# Mutational analysis of a nanobody designed against a DUF559 protein

The target was a bacterial DUF559 domain-containing protein.

Target sequence: MSRLASQFERLWALHRGPALTKEVTFYPGRRFRFDYAHQAINGFKAAIELDGGVFVGGRHSRGMGQVRDAEKGRLAAYSGWNVIHFTSKCLTLENIKQAVEWFWKKIKERA

Starting nanobody (numbered sequentially, not by an antibody scheme): DVQLQASGGGSVQAGGSLRLSCVASQNVLSSNLVGWYRQVPGSQRERVALIILGDLFYAGSVEGRFTISRDNAKNSIYLQMNNLKPEDSAVYYCRADYFRVYWGQGTQVTVSS

Modelled complex:
């Protein structure tokens, strides 16, 4: 488990966030996965992506990585997923608290 | 390991009542999302009654007939089921969200017409 994933899970648990499933595929016939996802009550779909990589220069398949990320984002949106991203810089106590509050609000709206 | 134990099921005639209990081996039933689901063979589990952040939510088909409650001192939640109907027959599962989702083993409710 990456350092970013461990930090996210600790902060999520500290704020008593709703239960999440790891490494969730979301589109039939493709290998796209969310790092974490909440499986909906009455159609609410939400996922967490941990974007731990910081590009160093313009090396290897950076362009093709951007193309895949764009496609993943579109397919997630078309499938009704709300995707929240955290980088190492924005994975903070306050931002996690806000995300947890938002998740619970949406869960209650669908209950 | 966390374990949820559901009990209180049985057979009853339509119009009758049952009280289900779910007890946890740890304090996971004080969590922000706990409740009851039910499942008939060949179908997906469906929500029956939930406690979410202290607020109570019921499926429309059971509202007014079922009451969910929680006793934190006993690490338990309950489902009081009144005016039971044959369509309430199912295996009833308790659920708690505590870091991950925990499920009880289920308790059978059978309502005869």
């Amino acid at each position: 488990m990456s350092r970013l994933a461990s930090q996210f899970e600790r902060l999520w648990a500290l704020h008593r966030g709703p239960a999440l499933t790891k490494e969730v595929t979301f589109y039939p016939g493709r290998r796209f996965r969310f790092d974490y996802a909440h499986q909906a009550i009455n159609g609410f779909k939400a996922a967490i992506e941990l974007d731990g990589g910081v590009f160093v220069g313009g090396r290897h398949s950076r362009g093709m990585g951007q193309v895949r990320d764009a496609e993943k984002g579109r397919l997630a949106a078309y499938s009704g997923w709300n995707v929240i991203h955290f980088t190492s810089k924005c994975l903070t106590l306050e931002n996690i608290k806000q995300a947890v509050e938002w998740f619970w609000k949406k869960i209650k709206e669908r209950a | 390991d966390v374990q949820l134990q559901a009990s209180g099921g049985g057979s009853v005639q339509a119009g009758g009542s049952l009280r289900l209990s779910c007890v946890a081996s740890q304090n996971v039933l004080s969590s922000n999302l706990v409740g009851w689901y039910r499942q008939v063979p060949g179908s997906q589990r469906e929500r029956v009654a939930l406690i979410i952040l202290g607020d109570l939510f019921y499926a429309g088909s059971v509202e007014g007939r079922f009451t969910i409650s929680r006793d934190n001192a006993k690490n338990s939640i309950y489902l009081q089921m009144n005016n039971l109907k044959p369509e309430d027959s199912a295996v009833y599962y308790c659920r708690a969200d505590y870091f991950r989702v925990y499920w009880g083993q289920g308790t059978q409710v059978t309502v005869s017409s």

All structures and binding effects described here were inferred by computation rather than observed.

## 1. F57L

Binder Phe57, in CDR2, rested against target Lys108 and Ala111. After F57L, predicted binding fell relative to the starting design, which remained the parent. The variant could not be placed reliably on the target, suggesting that leucine, although hydrophobic, was a poor substitute for the broad aromatic ring.

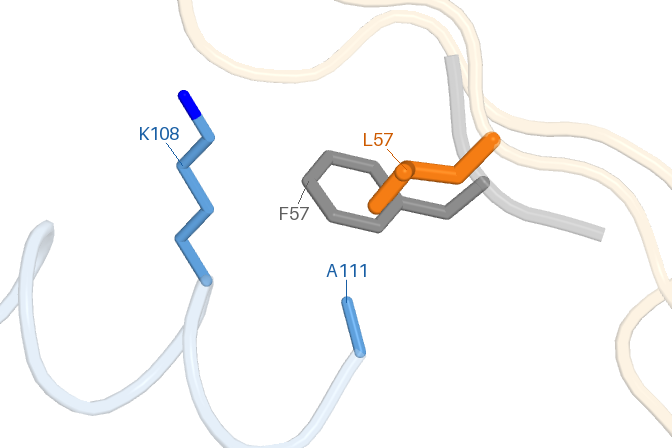
F57L is shown with target Lys108 and Ala111, with the old side chain gray, the new one orange and target residues blue. Only one of the repeated predictions is pictured each time, with dashes for its possible hydrogen bonds; only those that persist from model to model count as bonds in the text.

## 2. L53D, F57I and D97S

This variant changed binder Leu53, which touched target Trp104 and Lys108, together with Phe57 and with Asp97, which lay against target Ala19. The combination was predicted to hurt binding severely and was discarded. No dependable pose emerged. Loss of nonpolar surface in CDR2 was a plausible cause, but the three effects could not be separated.

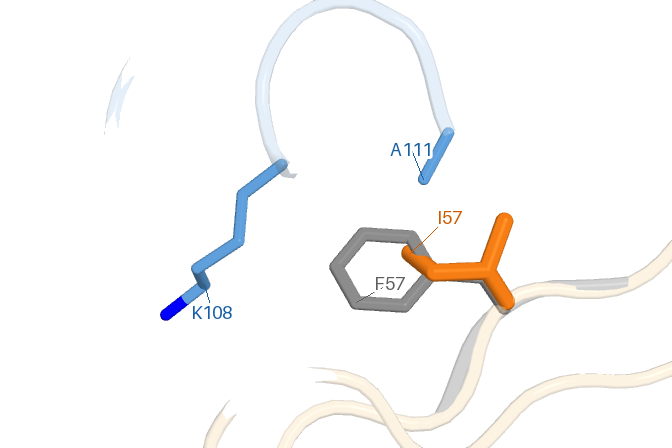
F57I is shown with target Lys108 and Ala111, with the variant superimposed on the parent's pose.

## 3. L53F

L53F enlarged the binder side chain lying against target Trp104 and Lys108. With this mutation, the nanobody was expected to bind about equally well, and the parent was kept. Phe53 touched Trp104 but no longer Lys108, while binder Leu33 gained contact with target Ile41. The gain and loss may have offset each other.

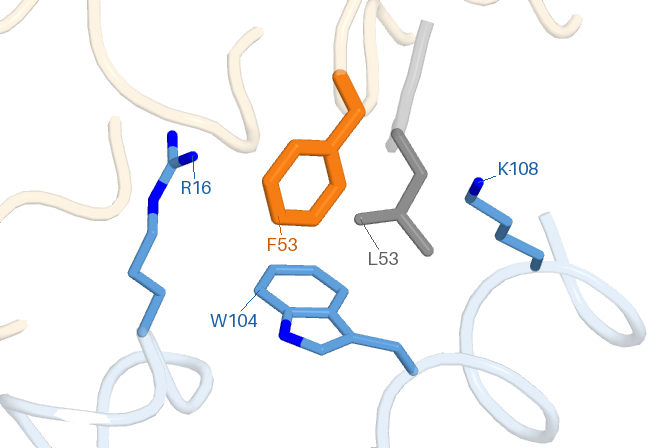
L53F is shown with target Arg16, Trp104 and Lys108.

## 4. N32Y, F57E and F99L

Binder Asn32 contacted target Trp104, Phe57 covered target Lys108 and Ala111, and Phe99 met target Ala13. After N32Y, F57E and F99L, modelled binding dropped far below that of the parent, which was retained. The variant had no well-defined placement. Any attraction between Glu57 and Lys108 apparently failed to compensate for removing two aromatic rings and adding bulk at position 32.

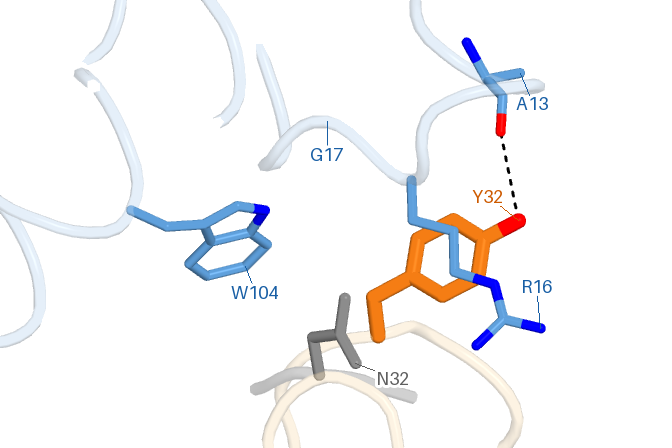
N32Y is shown with target Ala13, Arg16, Gly17 and Trp104.

## 5. N32G, L33W and F57D

Binder Asn32 and Leu33, both against target Trp104, were mutated along with Phe57. The set was predicted to impair binding greatly and was not adopted. No reliable complex was obtained. Glycine may have loosened CDR1, tryptophan may have crowded the interface, or aspartate may have failed to replace the ring at position 57.

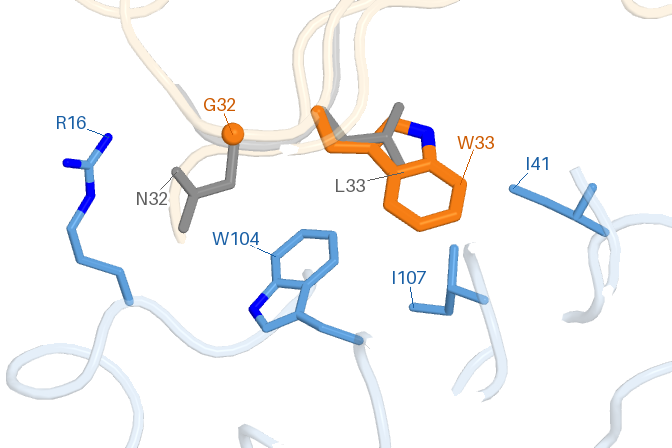
L33W and N32G are shown on the parent's pose with target Arg16, Ile41, Trp104 and Ile107.

## 6. R100M

Binder Arg100, in CDR3, only grazed target Ala19. With R100M, the nanobody was expected to bind about as well as before, so the parent stood. Methionine made the same marginal contact, which suggested that the positive charge contributed little here.

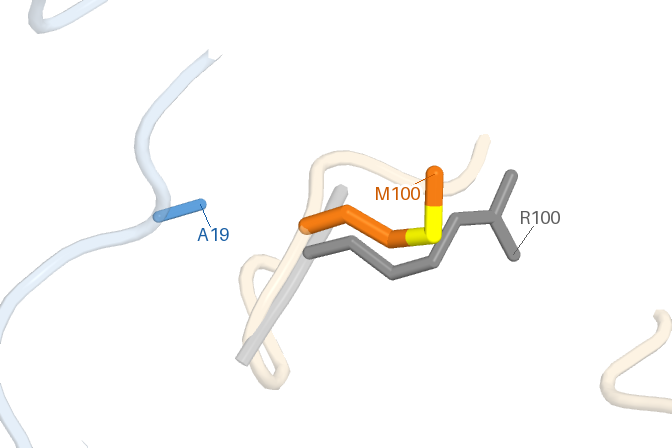
R100M is shown with target Ala19.

## 7. D97I

Binder Asp97 lay against Ala19 in a target loop. After D97I alone, computed binding fell steeply, and aspartate was retained. The variant could not be positioned with confidence. A branched, nonpolar side chain probably fitted poorly beside the loop, where it could offer no hydrogen bond to the backbone.

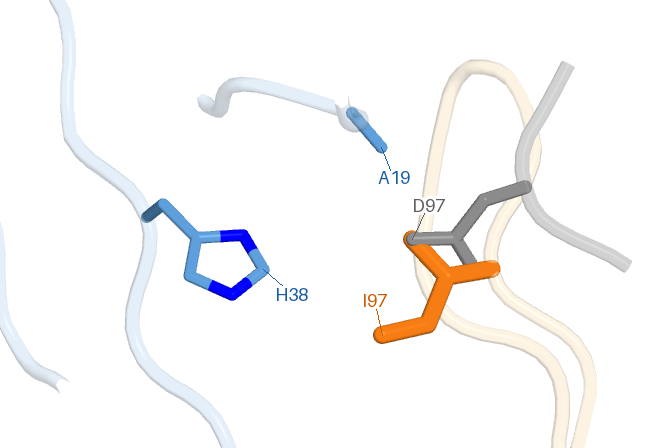
D97I is shown with target Ala19 and His38.

## 8. L53Q

L53Q introduced an amide where binder Leu53 touched target Trp104 and Lys108. The mutation was predicted to help binding, and this variant became the parent. Gln53 preserved both contacts and added a hydrogen bond to Lys108. Its methylene groups probably supplied the packing, while its amide oxygen engaged the lysine in a way that neither leucine nor phenylalanine could.

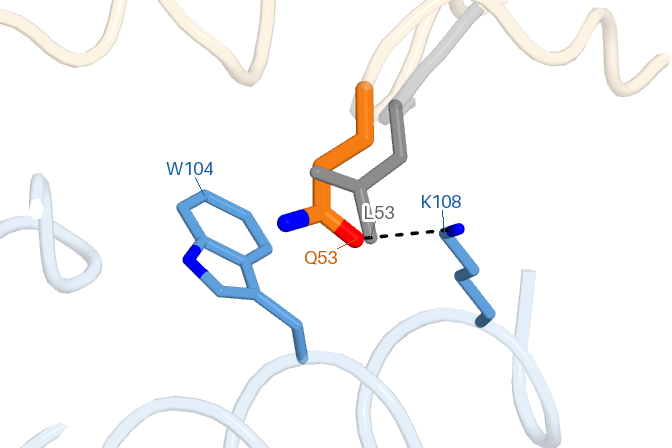
L53Q is shown with target Trp104 and Lys108.

## 9. L33R, R100L and V101E

Binder Leu33 contacted target Trp104, whereas Arg100 and Val101 in CDR3 merely brushed target Ala19. With all three mutated, the nanobody was expected to bind less well, and the parent was kept.

Arg33 formed a hydrogen bond to target His38 and lay against target Trp104 and Ile107, while binder Asp97 gained a hydrogen bond to the Ala19 backbone. The new Leu100 and Glu101 remained peripheral. These contacts did not explain the decline.

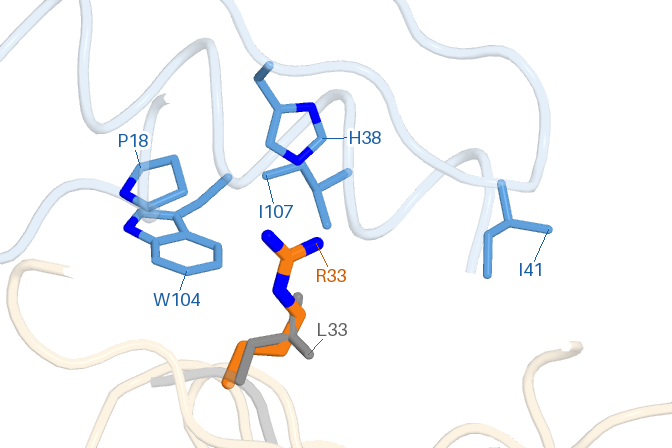
L33R is shown with target Pro18, His38, Ile41, Trp104 and Ile107.

## 10. I52L, F57I and R100K

Binder Ile52 sat against target Trp104 and Lys108, Phe57 against target Lys108 and Ala111, and Arg100 at the edge of the interface. After I52L, F57I and R100K, predicted binding moved sharply downward, leaving the parent in place. No trustworthy pose was found. Losing the Phe57 ring was a likely contributor, given variant 1, although altered branching at position 52 may also have mattered.

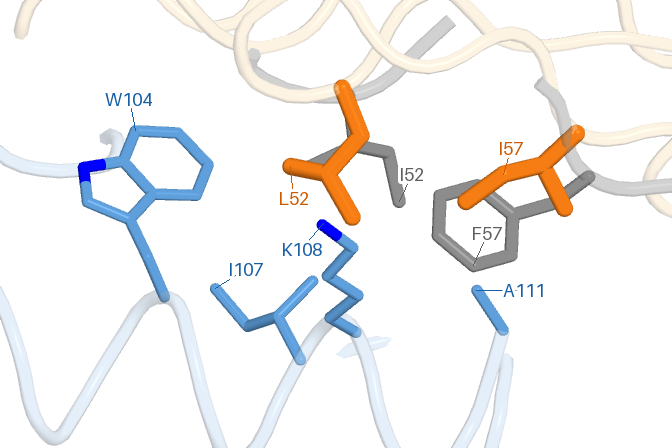
I52L and F57I are shown with target Trp104, Ile107, Lys108 and Ala111.

## 11. Y98G

Y98G removed a binder side chain that had no persistent contact with the target. It left predicted binding essentially unchanged, and the parent was retained. The neighbouring Phe99 nevertheless exchanged its contact with target Ala13 for one with target Glu9 and formed a backbone-to-backbone hydrogen bond with target Leu20. Glycine seemed to let CDR3 settle differently without a net benefit.

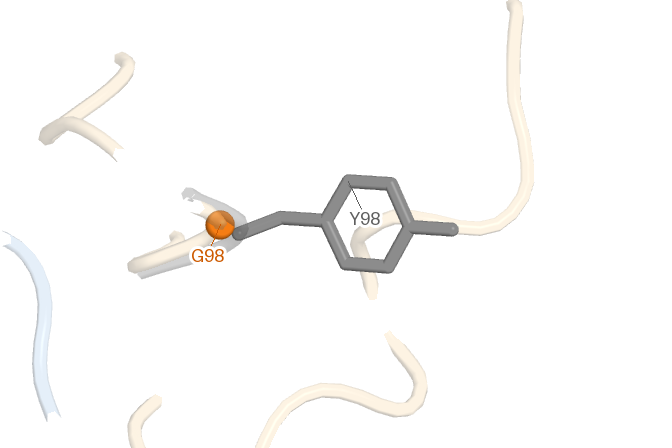
Y98G is shown with no target residue near enough to be drawn.

## 12. L33R

Binder Leu33, against target Trp104, was next mutated alone. With L33R, the nanobody was expected to bind more weakly, so the parent kept leucine. Arg33 again hydrogen-bonded to target His38 and contacted target Trp104 and Ile107. In this parent, those interactions may not have repaid the cost of partly burying a charge.

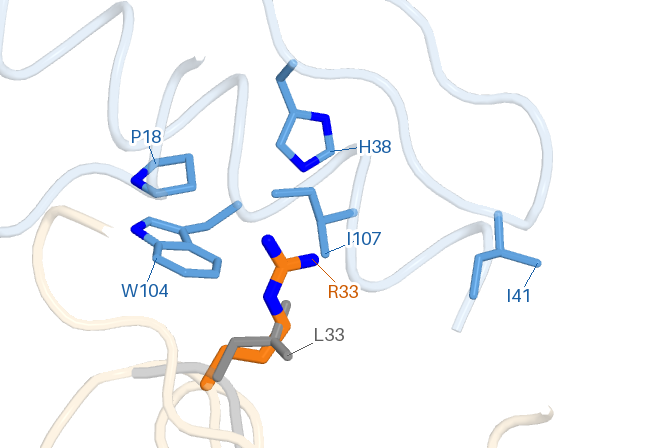
L33R is shown with target Pro18, His38, Ile41, Trp104 and Ile107.

## 13. I52K, Q53G and D55Y

All three binder residues engaged target Lys108: Ile52 by packing, Gln53 by packing and a hydrogen bond, and Asp55 by a salt bridge. After their joint replacement, modelled binding fell far below the parent's, and the variant was set aside. Its placement was uncertain. Removing the lysine's polar partners while putting another positive charge beside it offered a plausible explanation.

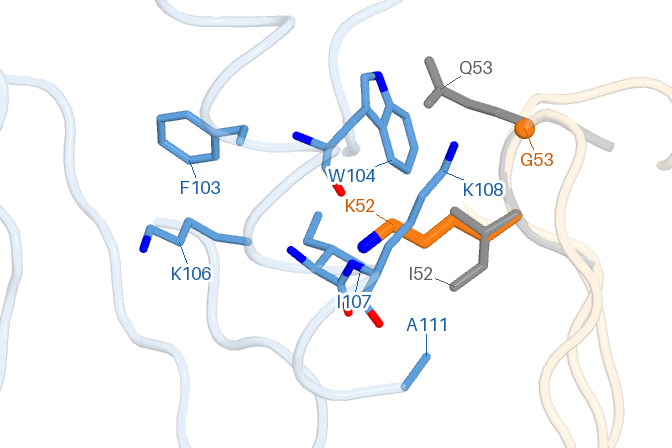
I52K and Q53G are shown on the parent's pose with target Phe103, Trp104, Lys106, Ile107, Lys108 and Ala111.

## 14. S31G, Q53L and D97N

This variant altered binder Ser31, which skimmed target Arg16, Gln53, which hydrogen-bonded to target Lys108, and Asp97, which touched target Ala19. The combination was predicted to weaken binding and was not carried forward.

Leu53 kept its packing but lacked the hydrogen bond, and Gly31 made no lasting contact. Binder Ser30 and Asn32 also lost their hydrogen bonds to Arg16. In return, Asn97 contacted target Pro18 and Ala19 and bonded to the Ala19 backbone, binder Arg45 and Trp103 reached target Ile41, and binder Ile52 reached target Ile107. The lost hydrogen bonds probably outweighed these gains, consistent with variant 8.

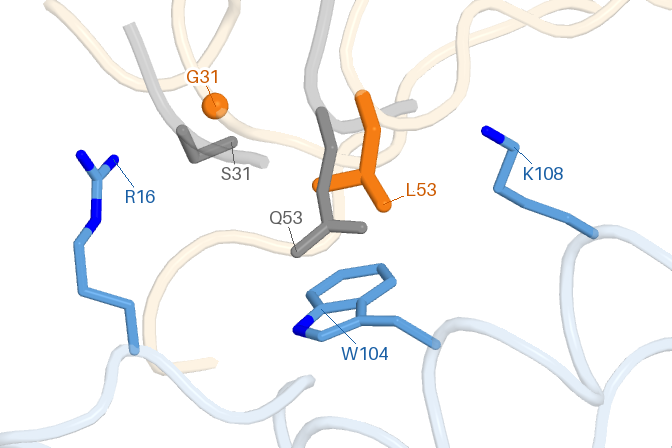
Q53L and S31G are shown with target Arg16, Trp104 and Lys108.

## 15. I52Y

Binder Ile52 rested on target Trp104 and Lys108, one helical turn apart. With I52Y, the nanobody was expected to bind far less well, and isoleucine was kept. No credible pose resulted, suggesting that the space against this helix could not accommodate a long aromatic side chain with a polar tip.

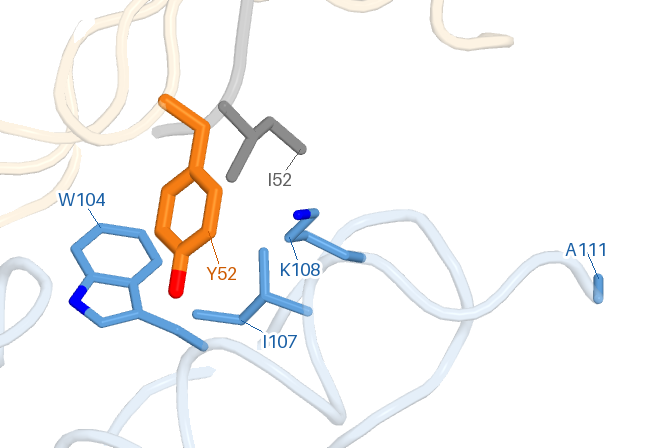
I52Y is shown with target Trp104, Ile107, Lys108 and Ala111.

## 16. S31P, D55E and F57L

Binder Ser31 lay near target Arg16, while binder Asp55 and Phe57 met target Lys108 through a salt bridge and packing, respectively. After S31P, D55E and F57L, computed binding declined greatly, and the parent stood. The binding geometry was unresolved. F57L had already been unfavourable alone, and a proline constraint or a longer acidic side chain may have added to the penalty.

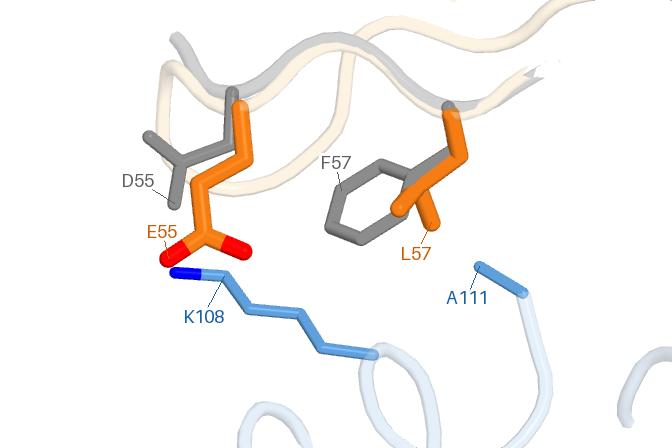
F57L and D55E are shown on the parent's pose with target Lys108 and Ala111.

## 17. F99Y

F99Y added a hydroxyl to the binder ring that contacted target Ala13. It made no appreciable difference to predicted binding and was not adopted. Tyr99 kept the same contact, so the shared ring presumably provided the interaction and the hydroxyl was merely tolerated.

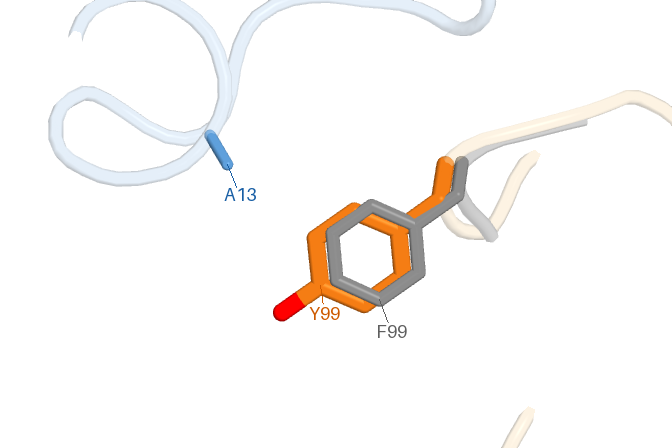
F99Y is shown with target Ala13.

## 18. L33R, Y98G and V101E

In the parent, Leu33 touched target Trp104, Tyr98 had no stable partner, and Val101 grazed target Ala19. With L33R, Y98G and V101E together, the nanobody was expected to bind better, and this variant became the parent.

The pose shifted. Arg33 bonded to target His38 and lay against target Trp104 and Ile107. Gly98 lightly touched target Gly17, Pro18 and Ala19, and Glu101 stayed marginal. Elsewhere in the binder, Asn32 gained packing against target Arg16, Asp97 bonded to the Ala19 backbone, and Phe99 moved from target Ala13 to Glu9.

L33R had been unfavourable alone and in variant 9, which also carried V101E, while Y98G alone had been neutral. A more flexible CDR3 may therefore have allowed a pose that suited arginine, although no single mutation could be credited.

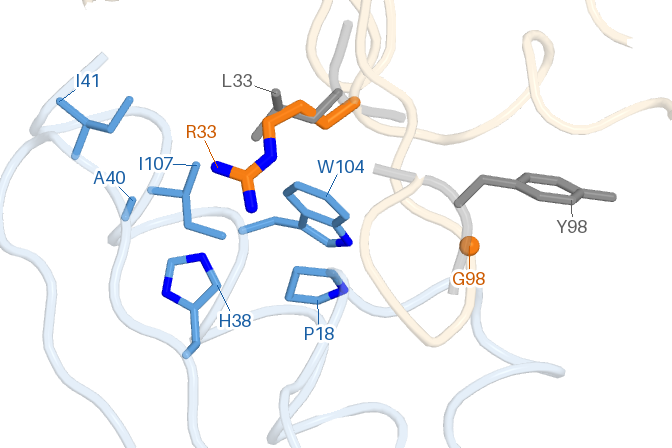
L33R and Y98G are shown with target Pro18, His38, Ala40, Ile41, Trp104 and Ile107.

## 19. S30E, R33F and F57V

Binder Ser30 bonded through its backbone to target Arg16, Arg33 engaged target His38, Trp104 and Ile107, and Phe57 covered target Lys108 and Ala111. After S30E, R33F and F57V, predicted binding dropped steeply, and the parent was retained. The variant could not be placed reliably. Phenylalanine could not reproduce the bond to His38 and valine offered less surface than the ring it replaced, so either may have contributed.

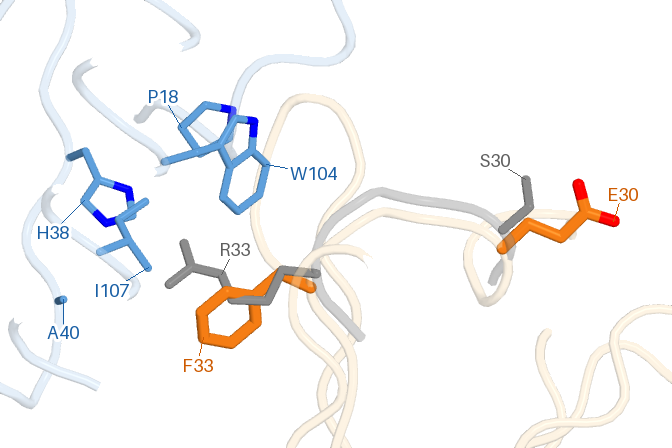
R33F and S30E are shown with target Pro18, His38, Ala40, Trp104 and Ile107.

## The final design and the target's preferences

Variant 18 was the best design overall. It carried L33R, L53Q, Y98G and V101E, had a confidently modelled interface, and was predicted to bind far better than the starting nanobody.

Final sequence: DVQLQASGGGSVQAGGSLRLSCVASQNVLSSNRVGWYRQVPGSQRERVALIIQGDLFYAGSVEGRFTISRDNAKNSIYLQMNNLKPEDSAVYYCRADGFREYWGQGTQVTVSS

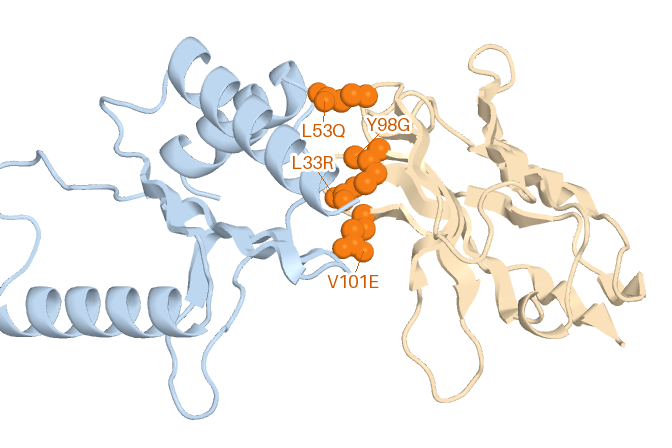
The whole final complex is shown with the target pale blue, the binder pale orange and the side chains that differ from the start as orange spheres.

The predictions favoured a CDR2 that surrounded target Lys108 with both nonpolar and polar partners. Binder Ile52 provided compact packing there and against target Trp104, Gln53 combined packing with a hydrogen bond, Asp55 supplied the opposite charge, and Phe57 extended an aromatic face to target Ala111. Single mutations supported the choices at positions 52, 53 and 57, whereas Asp55 was never changed alone.

In CDR1, the favoured design held target Arg16 through hydrogen bonds from Ser30 and Asn32. Binder Arg33 linked target His38 with Trp104 and Ile107, but was favoured only alongside Gly98 and Glu101. In CDR3, the predictions preferred the small, polar Asp97 beside the backbone of target Ala19 and accepted either phenylalanine or tyrosine at position 99. In the final complex, binder Phe99 lay among target Phe8, Glu9, Trp12, Leu20 and Tyr36 and shared a backbone hydrogen bond with Leu20. Binder positions 100 and 101 remained peripheral.

The predictions argued against tyrosine at binder position 52, isoleucine at 97, arginine introduced alone at 33, and stripping away the polar partners of target Lys108. Most consistently, they argued for keeping binder Phe57, since every variant that replaced it fared worse than its parent.